A histidine at the start of a helix, set between an arginine and a glutamate, marks this site on a death-on-curing family protein from Synechococcales. Two phenylalanines lie nearby, and a loop presents a second histidine. The binder is a 79-residue minibinder. Every structure here is predicted, and every verdict on binding comes from scoring those models rather than from experiment.

Target sequence: MRIAPGTLILPGPFEIARVHAATINKHGGLQVTPDPRRIETALEEVLTFHTFRPEADIALLAAVVAYAFAKGHPLPDGNKRVAFFSVKMVLRANGFEWKPRHEEAEQRLWQIAETSPAQRDQMLEELSIWIRQSCTPLSS

Starting binder sequence: MTERQKELIREVLRDLGFDEEEVENLEDLGDELEEDIEEGKSDEELFKRFAFWASGNPTEEIKEIWKKFKKKLLEILKQ

A model of the two together, with the target as the first chain:
Amino acid sequence: MRIAPGTLILPGPFEIARVHAATINKHGGLQVTPDPRRIETALEEVLTFHTFRPEADIALLAAVVAYAFAKGHPLPDGNKRVAFFSVKMVLRANGFEWKPRHEEAEQRLWQIAETSPAQRDQMLEELSIWIRQSCTPLSS
Amino acid sequence: MTERQKELIREVLRDLGFDEEEVENLEDLGDELEEDIEEGKSDEELFKRFAFWASGNPTEEIKEIWKKFKKKLLEILKQ
């Protein structure tokens, strides 16, 4: 699941805001429009990580995405659900389909939210292993 | 679930107002809900899983959607 430096494809902040708005507006939750700048900051965290870890594969970078949303809380509500969809979008954009079991994904997302800063590197490693096991290449 | 059952589930989800990305995800959840139903899990357990993935929170609005979805899911699983 290697990725060349500078080729990482990320969703834009408005694409992520649309996922949040479509769900929250239809099914309840906070009626506050997400600030795209906070979403952009979360996405920049992934790019910064890749700059300092150019050997990181797409599964590890996707783990950073999940962490940025589920722990960083850039959205007023629904950060765990958006973390899941953001990982899906990143993996698809970079050539992978991701269909983990929902029961396990829910547990992992809750674990991220409860992680202390001291546990971050261990959590990212564990997430990357799980994501790598849950991916398949998009069919050619 | 069979491919025909999956097509019917997707139609039900669209009728309930989900977009195509949500429909794809919730169809996949449907396979896990089928397993949960066969294991005899409670409606409350099933609802909490559905609500998390459909909206993130178990609101009254999502509870009404769940009732409609569960009814259709059970009908489709009999086919």

At the outset, binder N25, L29, E32 and W53 surround the first histidine, target H102, while binder F18 rests against the second, H27. Each trial makes one or more replacements in the binder and is compared with the parent sequence, meaning the best design so far.

Trial 1 combines D19→E, E21→I and D28→E, and is predicted to boost binding greatly. The longer E19 reaches target A22 and forms a salt bridge with K26. I21 settles against target V19 and F85, a nonpolar patch that the glutamate only grazed, and E28 keeps the salt bridge to target K99. Better hydrophobic packing is a plausible cause, though no replacement is tested alone. All three enter the parent sequence.

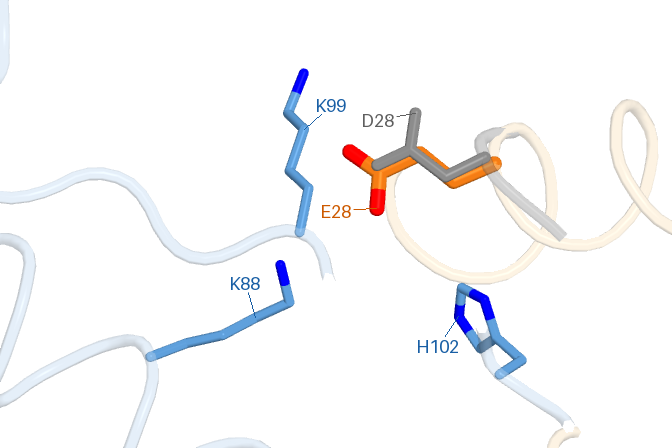
D28→E beside target K88, K99 and H102, with the old side chain gray, the new one orange and target residues blue. Each close-up shows one of several predicted models, with close polar atoms joined by dashes; some don't hold up in repeat predictions, and the text doesn't count them.

Trial 2 makes N25→D, E32→K and K63→E, and the variant is predicted to bind far more weakly. It has no reliable pose from which to read contacts. In the parent sequence, N25 and E32 both hydrogen-bond to target H102, whereas K63 has no consistent contact, so suspicion falls on the first two replacements.

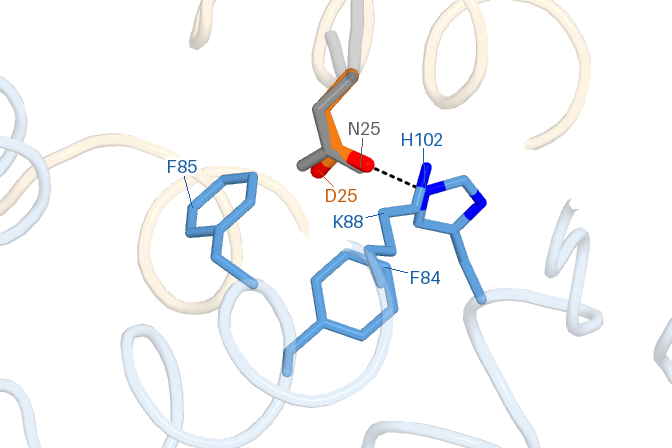
N25→D with target F84, F85, K88 and H102.

In trial 3, E22→V alone is predicted to boost binding. The glutamate only brushes target A22, T23 and K26, and the valine just brushes the first two. Binder E19 even loses its salt bridge to target K26, so the contacts do not explain the gain. V22 is carried forward.

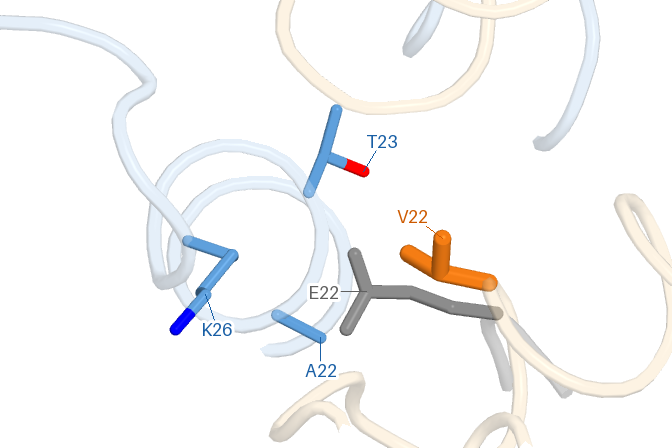
E22→V near target A22, T23 and K26.

Trial 4 tests E61→R, which leaves predicted binding about the same. A hydrogen bond to target H27 gives way to packing against that residue, suggesting that charge matters little here. The parent sequence keeps E61.

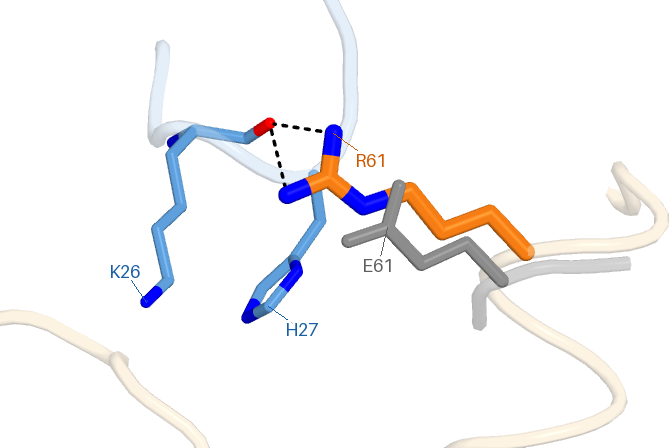
E61→R next to target K26 and H27.

Trial 5 brings together L16→D, N25→W and W53→K, a set predicted to diminish binding sharply. The model cannot place this variant with confidence. W53 normally lies against target R81, F84, H102, A105, E106 and L109, a broad surface that a slender, charged lysine would probably cover poorly. Tryptophan at 25 may crowd target H102, and aspartate at 16 may unsettle the binder's first helix, but these effects cannot be separated.

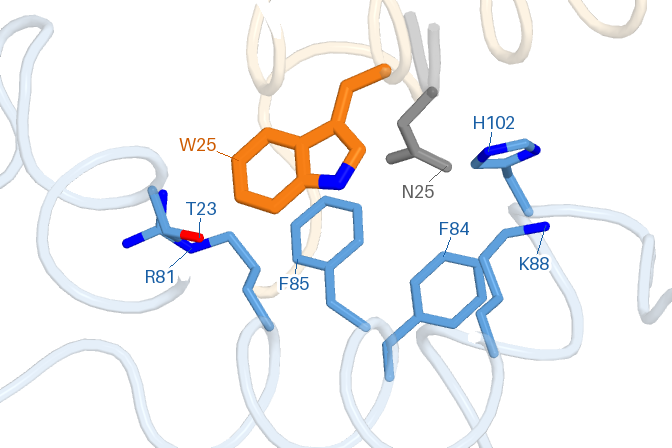
N25→W laid onto the earlier design's pose, with target R81, F84, F85 and H102.

With L29→A, E32→K and R49→M, the trial 6 variant is predicted to bind much more weakly. A29 still touches target H102, but K32 gives up the glutamate's hydrogen bonds to it and puts a positive charge near target R101. M49 loses the arginine's salt bridge to target E103. Repulsion at 32 would fit trial 2 as well, although both trials include other changes.

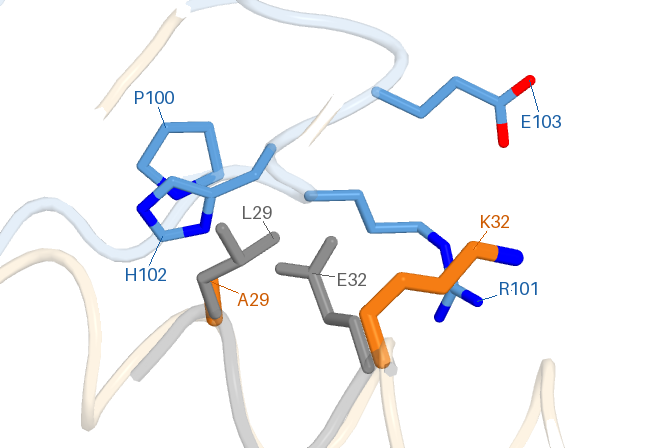
E32→K and L29→A alongside target R101, H102 and E103.

Trial 7 makes only N25→K and is predicted to diminish binding severely. The lysine packs against target F84 and F85 and retains the backbone hydrogen bond to H102, but the side-chain bond is gone. Its charge also sits near target K88, which loses its salt bridge to binder E28. The position appears to suit a compact, neutral hydrogen-bonding group.

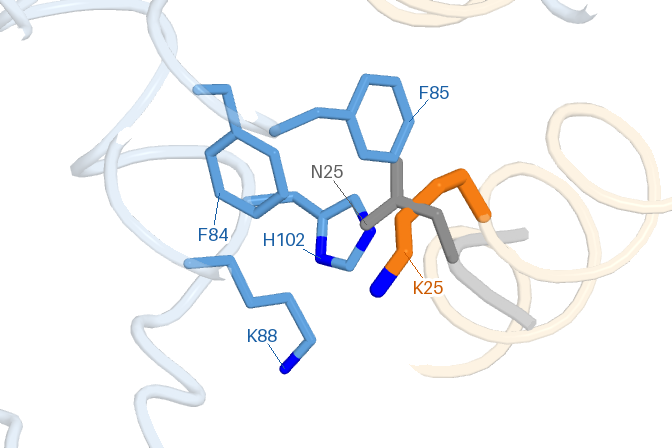
N25→K among target F84, F85, K88 and H102.

Trial 8 introduces E19→Y, E28→L and E61→H, and predicted binding falls steeply. Y19 lies against target A22 and N25, and H61 still hydrogen-bonds to target H27. The clearest loss is at 28, where leucine cannot replace the salt bridges to target K88 and K99. That is the likeliest cause, though it is not isolated.

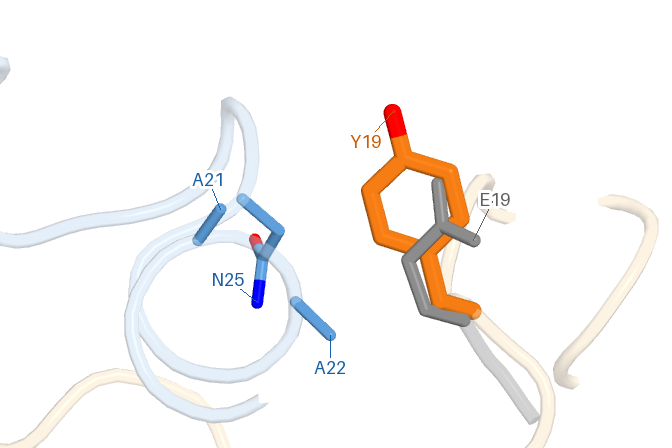
E19→Y by target A21, A22 and N25.

In trial 9, E28→Y, W53→Y and G56→E yield a variant predicted to bind far more weakly. No dependable pose emerges. Relative to the parent sequence, it removes the acid facing two target lysines, shrinks the broadly packed ring at 53, and replaces a flexible loop glycine near target R81. Any of these could contribute.

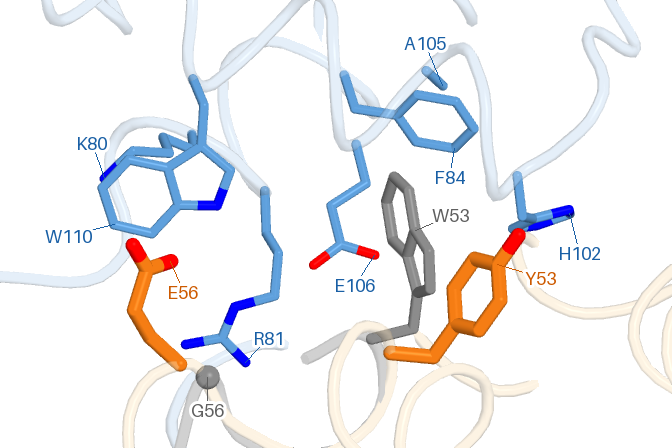
W53→Y and G56→E laid onto the earlier design's pose, with target K80, R81, F84, H102 and E106.

Trial 10 combines D36→Y, R49→M and S55→A, and is predicted to boost binding. D36 sat close to the like charge of target E103, whereas Y36 packs against R101 and E103 and hydrogen-bonds to the backbone of H102 and E103. M49 keeps contact with target E103 without the salt bridge, and A55 preserves the serine's contacts with target H27 and R81. Binder E39 and K41 also engage target R101 and E103, respectively. The tyrosine seems the most likely source of the gain, but the trial tests only the set. All three join the parent sequence.

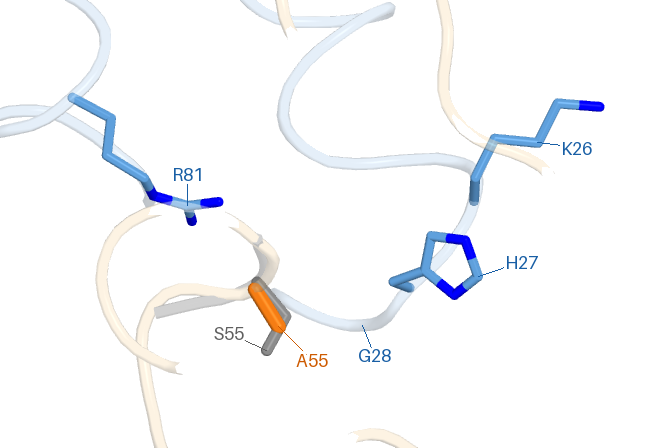
S55→A near target K26, H27, G28 and R81.

Trial 11 tests F18→Q, which is predicted to diminish binding greatly. The phenylalanine rests against target H27, while glutamine leaves that ring and hardly reaches target A22. Binder Y36, K41 and F52 lose contacts too, suggesting that F18 helps seat the whole binder.

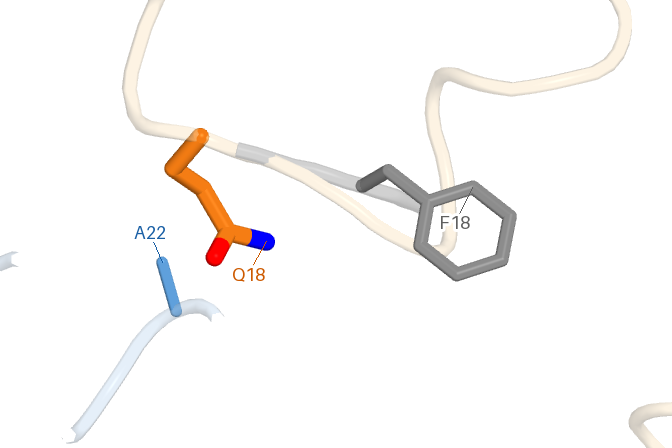
F18→Q near target A22, with the old binder laid onto the new pose.

Trial 12 places aspartates through E19→D, N25→D and Y36→D, and the result is predicted to bind much more weakly. D19 gains a salt bridge to target R18. D25 keeps a side-chain hydrogen bond to target H102 but loses the backbone one, and holds a charge against F85. D36 pairs with target R101, yet gives up the tyrosine's packing and hydrogen bonds and sits near the acidic E103. The new salt bridges apparently cannot offset the losses.

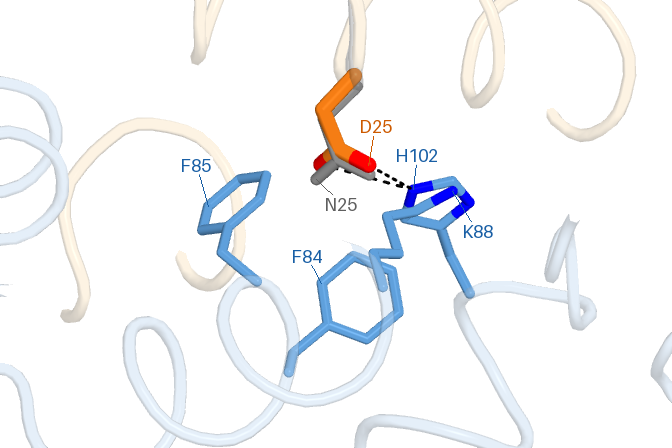
N25→D facing target F84, F85, K88 and H102.

In trial 13, G17→S, F18→I and K41→L are together predicted to diminish binding strongly. The binder shifts, with I18 meeting target R18 and V19 instead of H27. Neither S17 nor L41 holds a consistent contact, so the salt bridge from 41 to target E103 disappears. The result agrees with a need for F18, although all three replacements may play a part.

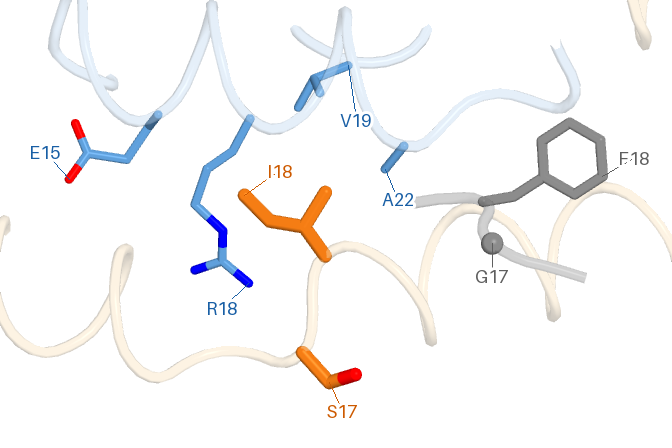
F18→I and G17→S with target E15, R18, V19 and A22, the old binder laid onto the new pose.

Trial 14 makes M49→A, and the variant is predicted to bind more weakly. Alanine no longer reaches target E103. Binder Y36 gains a hydrogen bond to that residue but loses its packing against target R101 and both bonds to the target backbone. A long side chain at 49 may therefore help position the tyrosine.

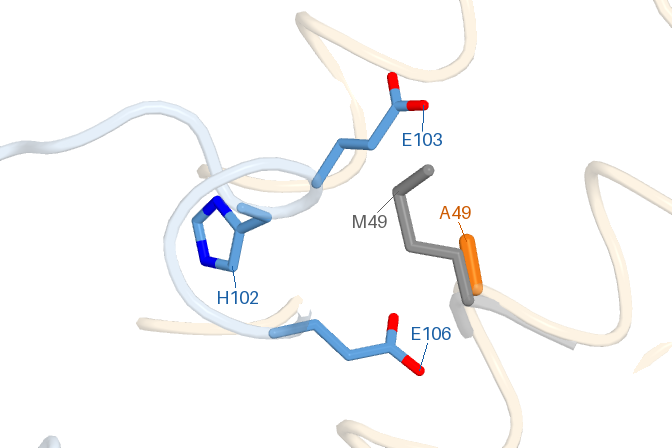
M49→A beside target H102, E103 and E106.

In trial 15, F18→L is predicted to diminish binding, though less than glutamine does. Leucine makes no lasting target contact, and binder L16 and A55 lose their contacts with target H27. Hydrophobicity alone seems insufficient, and the flat aromatic ring probably matters.

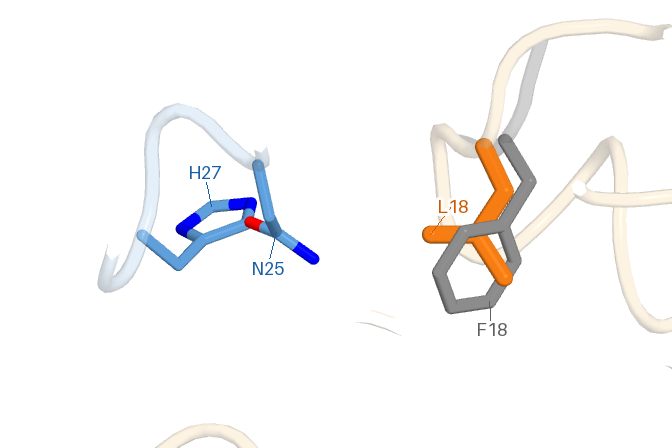
F18→L near target N25 and H27.

Trial 16 combines E28→D, E32→D and A55→L, with a large predicted loss of binding. D28 pairs with target K99 instead of K88. D32 keeps its hydrogen bonds to target H102 but no longer packs against it or R101. L55 touches target N25 and H27 while losing the backbone hydrogen bond to R81. Shorter reach and extra bulk are both plausible causes.

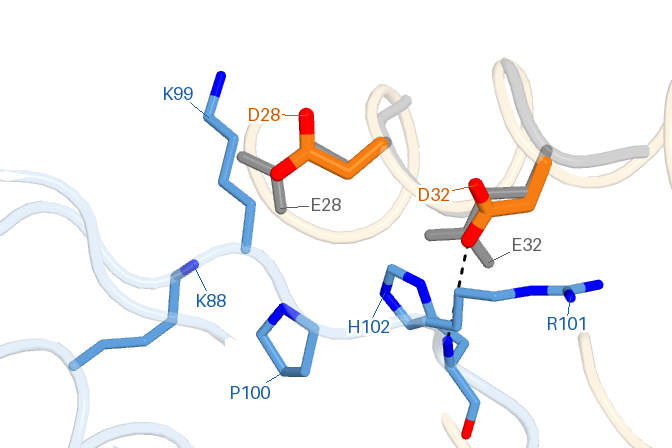
E32→D and E28→D with target K88, K99, R101 and H102.

Trial 17 tests E61→I, and predicted binding is essentially unchanged. The glutamate only skims target K26 and H27, and isoleucine makes no regular contact. As in trial 4, the position seems peripheral, and E61 stays.

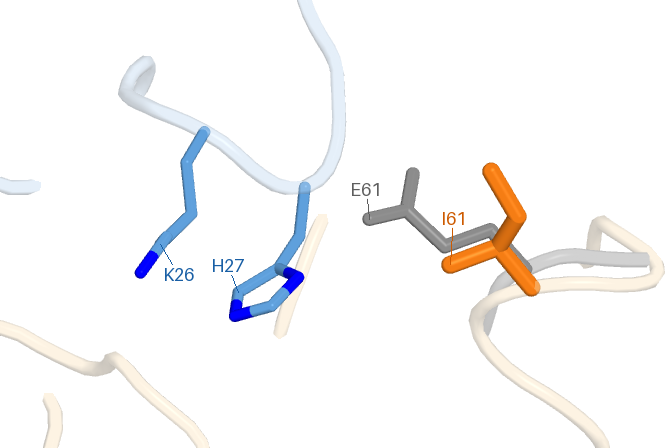
E61→I near target K26 and H27.

The best design overall comes from trial 10 and carries D19→E, E21→I, E22→V, D28→E, D36→Y, R49→M and S55→A. It has a confidently modelled interface and is predicted to bind far more tightly than the starting binder.

Final binder sequence: MTERQKELIREVLRDLGFEEIVVENLEELGDELEEYIEEGKSDEELFKMFAFWAAGNPTEEIKEIWKKFKKKLLEILKQ

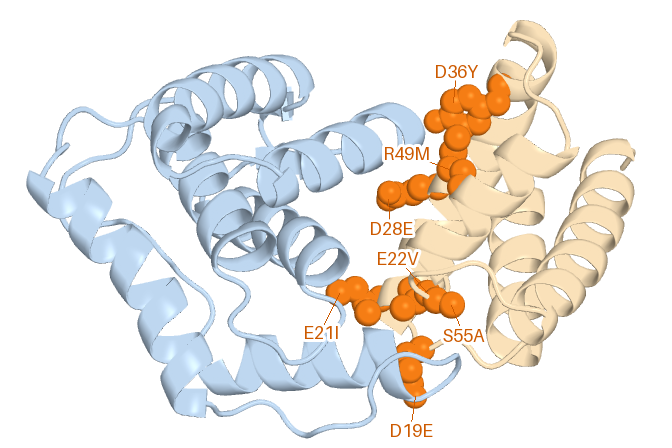
The whole final complex, with the target pale blue, the binder pale orange and side chains that differ from the start as orange spheres.

The predictions favor a binder that encloses target H102 and also covers H27. Single replacements give the firmest guidance: phenylalanine at binder position 18 for target H27, neutral asparagine at 25 for H102, and a long side chain such as methionine at 49 against E103. Valine is preferred to glutamate at 22 for unclear reasons, while 61 accepts acidic, basic or nonpolar residues.

Contacts and combined replacements further favor tryptophan at 53 across the surface around target F84 and H102, isoleucine at 21 against V19 and F85, and tyrosine at 36 against R101 and E103. They also support glutamates at 28, facing target K88 and K99, and at 32, facing R101 and H102, with a small residue at 55. The changes the predictions discourage are losing the ring at 18 or 53, placing charge or bulk at 25, trimming 49 to alanine, removing the acid at 28, and putting lysine at 32 beside target R101.